Edits to a nanobody directed at 2,4-dihydroxyhept-2-ene-1,7-dioic acid aldolase

Target, the Pseudomonadota aldolase or possibly one domain of it: MTTQTLTATSIANIRTEKARGYLIQLCKHFAHKIDATFADNKGRIAFGAGVCELNAEDENILIAQVSTANETQLTTLEDVVERHLKRFALKEELSVQWVRD

Starting binder, a 120-residue nanobody (VHH): QVQLQESGGGLVQPGGSLRLSCAASGSFRRFVFMGWYRQAPGKQREQVATIFPDGDTSYADSVKGRFTISRDNAKNTVYLQMNSLKPEDTAVYYCNAYTLTRRGELERSWGQGTQVTVSS

Folding the sequences together gives this model.
Amino acid sequence: MTTQTLTATSIANIRTEKARGYLIQLCKHFAHKIDATFADNKGRIAFGAGVCELNAEDENILIAQVSTANETQLTTLEDVVERHLKRFALKEELSVQWVRD
Amino acid sequence: QVQLQESGGGLVQPGGSLRLSCAASGSFRRFVFMGWYRQAPGKQREQVATIFPDGDTSYADSVKGRFTISRDNAKNTVYLQMNSLKPEDTAVYYCNAYTLTRRGELERSWGQGTQVTVSS
Repeated sequence: MTTQTLTATSIANIRTEKARGYLIQLCKHFAHKIDATFADNKGRIAFGAGVCELNAEDENILIAQVSTANETQLTTLEDVVERHLKRFALKEELSVQWVRD
Repeated sequence: QVQLQESGGGLVQPGGSLRLSCAASGSFRRFVFMGWYRQAPGKQREQVATIFPDGDTSYADSVKGRFTISRDNAKNTVYLQMNSLKPEDTAVYYCNAYTLTRRGELERSWGQGTQVTVSS
């Protein structure tokens, strides 16, 4: 029985005037399947492979932080989060650039 | 914990210029981004300018073409060059930063603010 430590981290700064809206939409989308919650301008989605934390305190920037046990899982989670955000963004093209720790 | 110290505010005539500085100190892994907000009496705090780690910037419409944000990474300092100042720019200017802590947590920090007054 091993407890995984989430030491691999990646952050994207996503410039959009709809930061809070996308945060809510992403959390609501995953809440049907997994532990996903939001309050105020912050969200948390507990994927099996790791965690995505969302921050929309700046109205024009959605911060997405993903954390996993290793870089392979990090790549997977980055892709999951990015694909869903881009799918939600029907009327704009989001630029998502992940910066790894 | 990150501490932010603003400087460079003051009284200036319309059409004049000021340069604000914000020096960051403390223990953190890295910046996620830094920027400036301002708050005039009786108004809500509003975004003025933001600078990202890759050097990209963002500005409020009311200051585009007049204000320039820049950064000196070696000094952990961000600057706001304010040109062609107008009375409507009168406000307390706050530096803010989002940092990644050494434990991997996002932290938002604010400076104490520096007064900019543009008066005839």

The site comprised target strand residues T7, T9, I11, N13, R15, N55, I61, I63 and Q65, with loop residues E57, D58, N60, Q97, V99 and D101. The binder met it with all three CDRs and framework residue Y37. Numbering is sequential along each chain and follows no antibody scheme. None of these binders was made or assayed; all structures and effects on binding are predictions. Each candidate was built on and compared with the incumbent, the best design up to that point.

The first candidate carried Y98L in CDR3, where the tyrosine lay against target I63. It scored far below the incumbent. No reliable binding pose emerged, so the cause was uncertain, though leucine may have been a poor substitute for a broad, flat ring.

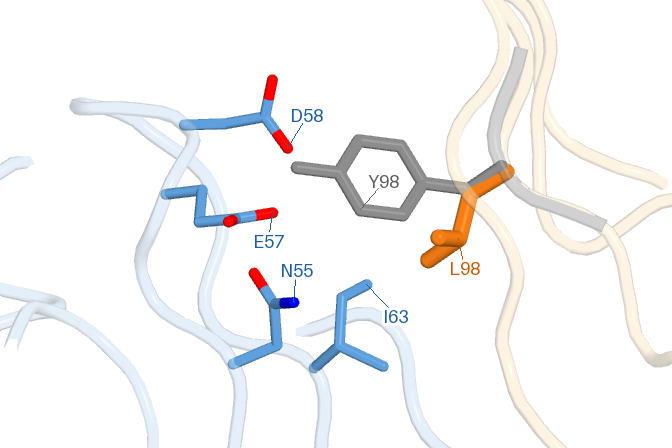
Y98L near target N55, E57, D58 and I63, with the old side chain gray, the new one orange and target residues blue, as in all close-ups. Only one of the repeated predictions is pictured each time, with dashes for its possible hydrogen bonds; the text counts only contacts that most of the models share.

L100F replaced a CDR3 leucine that touched target I11. Predicted affinity decreased sharply. The complex could not be modelled with confidence; a rigid ring was perhaps too bulky here.

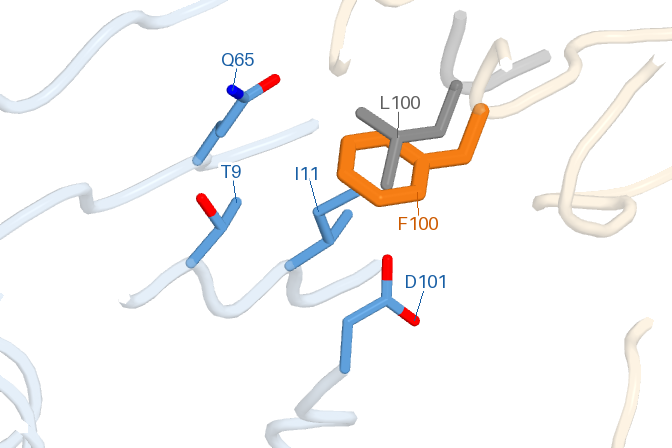
L100F with target T9, I11, Q65 and D101.

R29N and L100E were tried together, at a CDR1 arginine salt-bridged to target D101 and the leucine beside target I11. The pair was predicted to be strongly deleterious, and the binder's placement was uncertain. Removing a positive charge and adding a negative one near D101 could each have hurt, but their effects could not be separated.

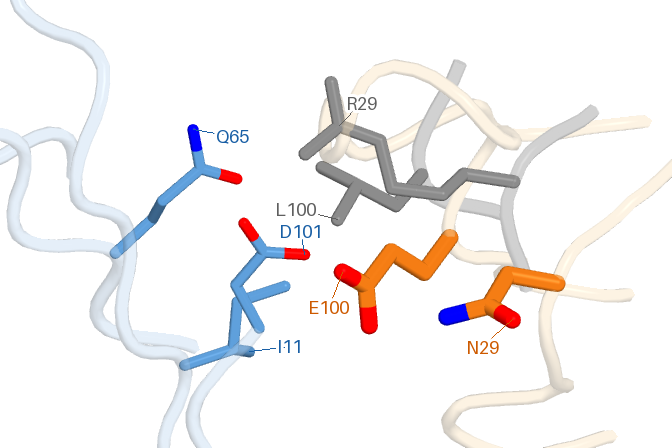
L100E and R29N with target I11, Q65 and D101.

Y98F removed the hydroxyl from the ring resting on target I63. This candidate scored above the incumbent and replaced it. F98 contacted target N55 and E57 as well as I63, while binder V32 gained contact with I63 and binder F33 with target D58. Without a hydroxyl to accommodate, the ring probably settled more closely against the target.

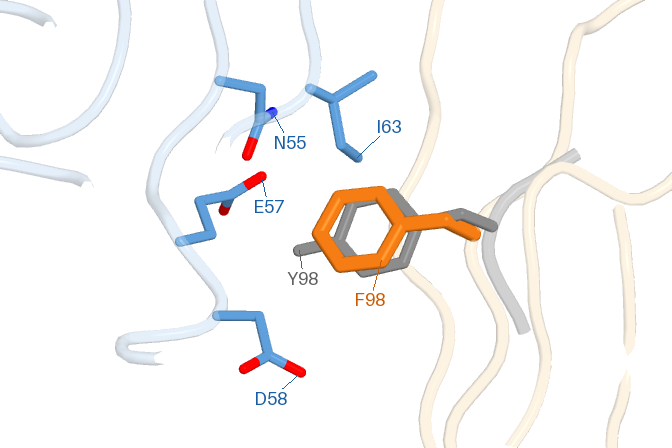
Y98F with target N55, E57, D58 and I63.

In CDR2, F52W enlarged a ring that lay across target N13, R15 and I61. The edit was predicted to be highly deleterious. No dependable pose was obtained, leaving crowding by the larger indole as a plausible but unconfirmed cause.

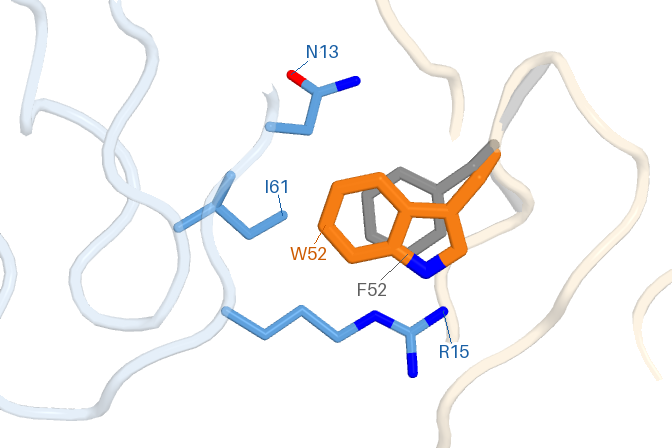
F52W laid onto the earlier design's pose, with target N13, R15 and I61.

The next candidate combined G104L and E105R in CDR3. The glycine backbone hydrogen-bonded to target Q65, and the glutamate had no persistent target contact. Predicted affinity increased, and both edits were carried forward. L104 kept the backbone bond and reached target T9, whereas R105 made no lasting contact. Binder L100 gained contact with target D101, although binder F98 lost its contact with target E57 and binder R108 its hydrogen bond to that residue's backbone. Added nonpolar contact or a more positive charge facing an acidic site might have helped; neither edit was tested alone.

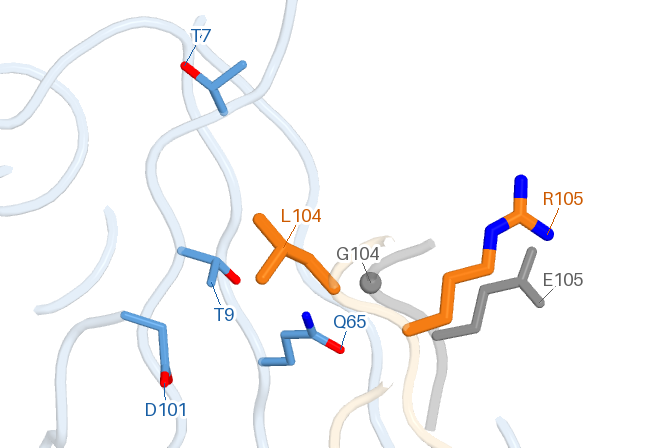
G104L and E105R with target T7, T9, Q65 and D101.

D56T altered the CDR2 aspartate that formed a salt bridge with target R15. It was predicted to be neutral and was not retained. Threonine hydrogen-bonded to R15 instead, suggesting that an uncharged polar partner sufficed.

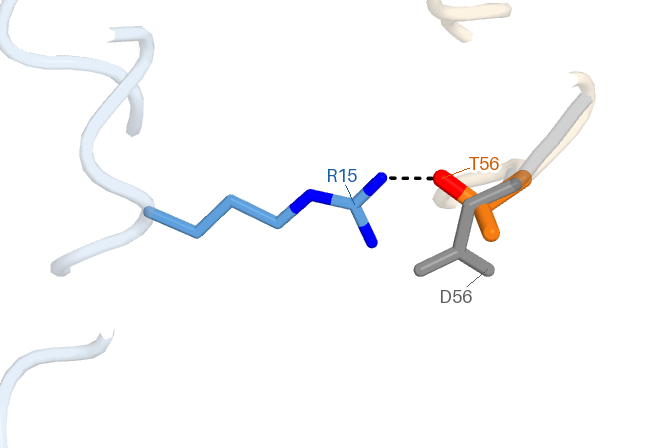
D56T with target R15.

L100V shortened the leucine, which now touched target I11 and D101. The candidate scored level with the incumbent, which stayed. Valine contacted target Q65 instead, while binder R30 reached I11 and hydrogen-bonded to the backbone of target V99. Binder F98 regained target E57, and binder R29 lost its close packing with D101. These gains and losses apparently balanced.

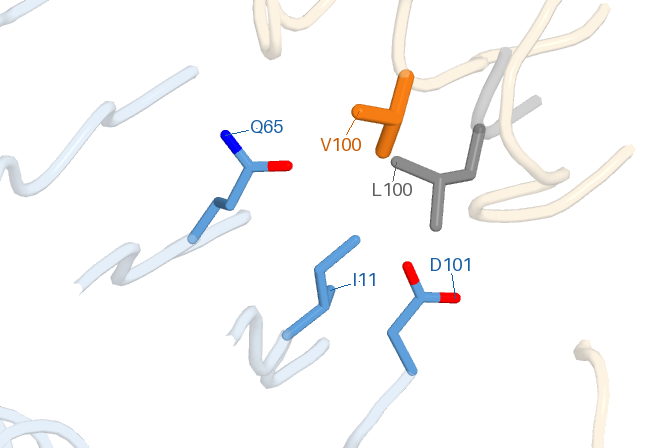
L100V with target I11, Q65 and D101.

F33I replaced a CDR1 ring in contact with target D58, I61 and I63. Predicted affinity was essentially unchanged, and F33 remained. Isoleucine still met I61 and I63 and exchanged D58 for target N13, while binder L106 touched target N55. Covering the two target isoleucines evidently did not require an aromatic residue.

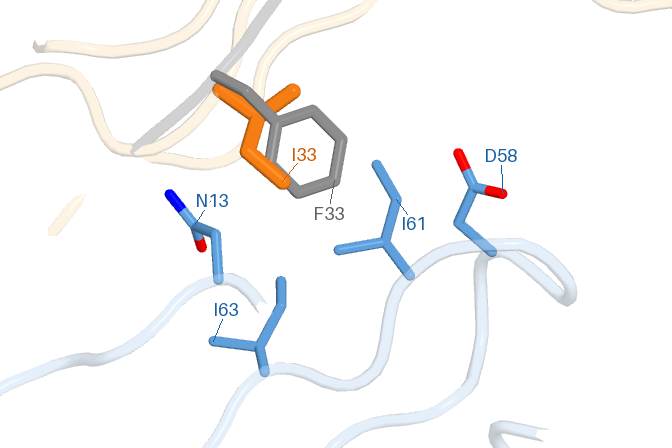
F33I with target N13, D58, I61 and I63.

R30N changed a CDR1 arginine that leaned on target V99 and formed a salt bridge with target D101. This candidate scored below the incumbent. Asparagine only grazed target I11 and D101. Binder R29 and L100 lost packing with D101, and the backbone bond from binder L104 to target Q65 disappeared, although binder L100 and L106 now touched Q65. The long, charged side chain had probably helped anchor this edge of the interface.

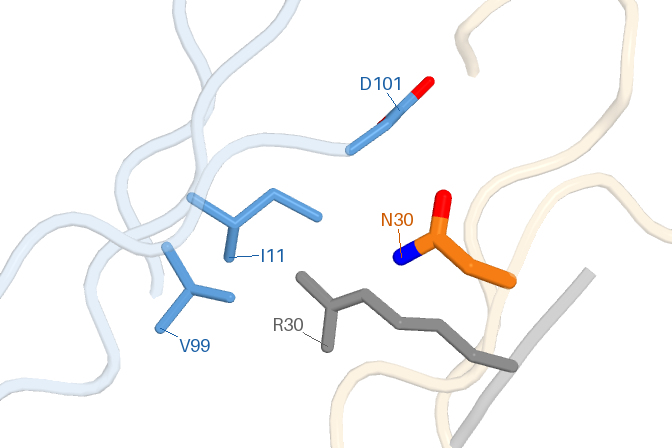
R30N with target I11, V99 and D101.

F98L put leucine in place of the ring then lying against target N55 and I63. A large decrease in predicted affinity followed. Leucine touched the same residues and only small shifts occurred elsewhere, so the contacts did not explain the loss. Together with Y98L, the result suggested that ring shape mattered beyond hydrophobicity.

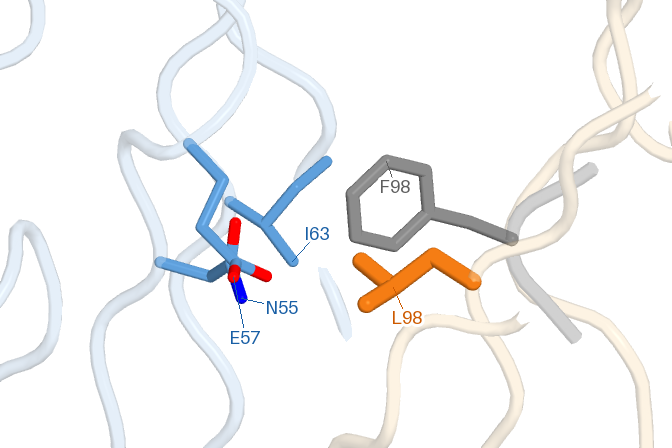
F98L with target N55, E57 and I63.

L100Y substituted tyrosine for the leucine between target I11 and D101. It scored far below the incumbent. Tyrosine retained both contacts and also touched and hydrogen-bonded to target T9, but binder L104 lost T9, while binder F98 regained target E57. The ring may have displaced its neighbour. With phenylalanine also disfavored and valine tolerated, position 100 appeared to have limited room despite the extra hydrogen bond.

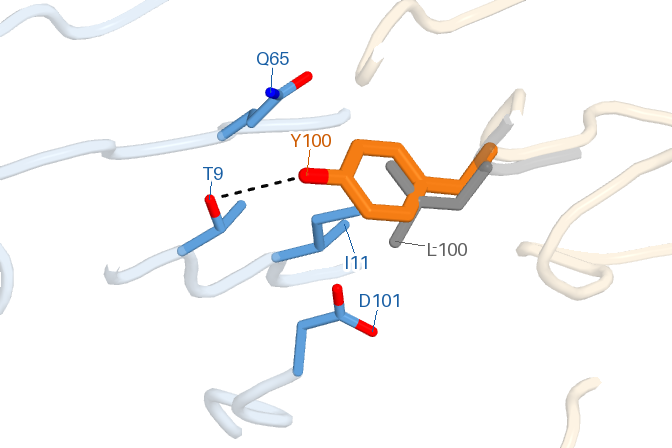
L100Y with target T9, I11, Q65 and D101.

L106I moved the branch point of a CDR3 side chain that contacted target I63. The edit was predicted to be beneficial and entered the incumbent. Isoleucine spanned target I11, I63 and Q65. Binder F98 also reached target E57 and D58, and binder R108 recovered its hydrogen bond to the E57 backbone. Branching nearer the backbone seemingly fitted the strand surface better and helped seat the rest of the loop.

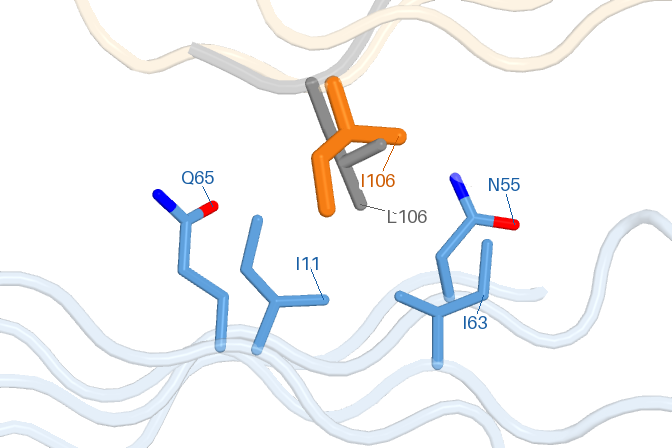
L106I with target I11, N55, I63 and Q65.

D56Q returned to the aspartate paired with target R15. Predicted affinity neither rose nor fell appreciably, so D56 was kept. Glutamine, like threonine, replaced the salt bridge with a hydrogen bond, again implying that the charge was dispensable.

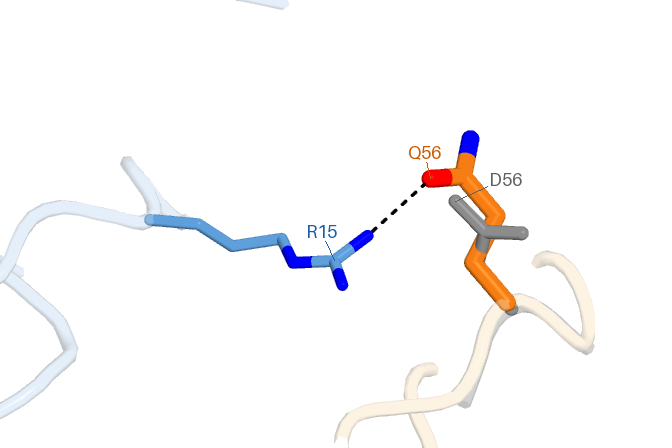
D56Q with target R15.

D54N neutralized a CDR2 aspartate in only marginal contact with target Q97. The candidate scored about the same as the incumbent and was set aside. Asparagine hydrogen-bonded to Q97, while binder R29 lost packing with target D101. A bond at the rim, competing with water, may have been worth little.

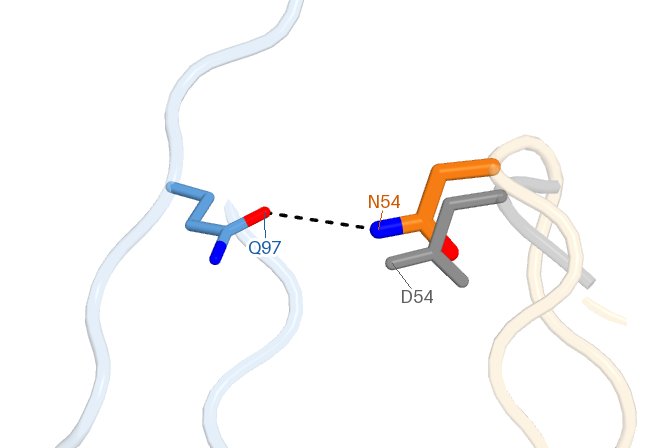
D54N with target Q97.

F98E introduced an acid in place of the ring contacting target E57, D58 and I63. It was predicted to be severely deleterious. Glutamate still touched I63 but sat close to the negatively charged E57, and binder R108 lost its bond to the E57 backbone. Repulsion probably compounded the loss of the ring.

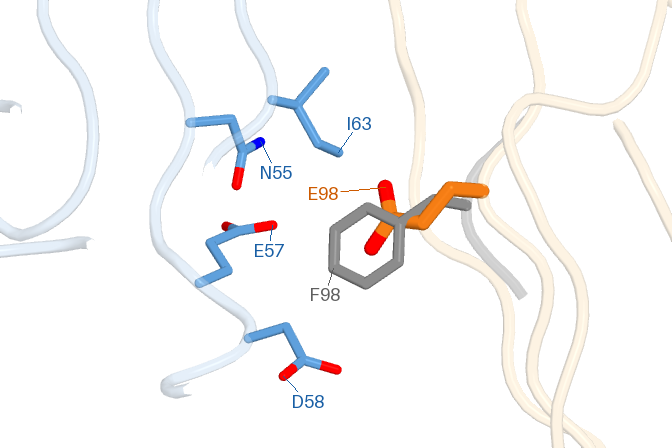
F98E with target N55, E57, D58 and I63.

The best design overall carried Y98F, G104L, E105R and L106I, all in CDR3. It scored far above the starting binder, and its interface was predicted with confidence.

Final sequence: QVQLQESGGGLVQPGGSLRLSCAASGSFRRFVFMGWYRQAPGKQREQVATIFPDGDTSYADSVKGRFTISRDNAKNTVYLQMNSLKPEDTAVYYCNAFTLTRRLRIERSWGQGTQVTVSS

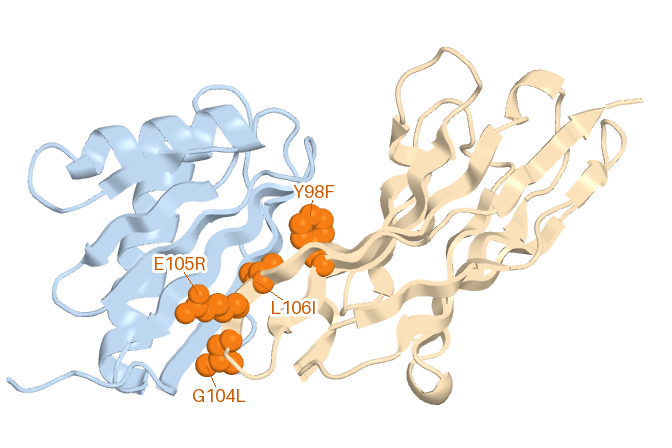
The whole final complex, with the target pale blue, the binder pale orange and side chains that differ from the start as orange spheres.

The predictions favored a closely fitted nonpolar surface over target I11, I61 and I63. On the binder, this meant phenylalanine at 98, isoleucine over leucine at 106, leucine or valine at 100, phenylalanine or isoleucine at 33, and phenylalanine over tryptophan at 52. Around that core, they favored arginine at 30 facing target D101, and L104 with R105 as a pair. Binder R29 also bridged to D101, but was never edited alone. Position 56 accepted either an acid or a neutral hydrogen-bonding partner for target R15, and position 54 either aspartate or asparagine. The predictions argued against leucine or glutamate at 98, aromatic rings at 100, a larger ring at 52, and shifts toward negative charge beside target E57 or D101.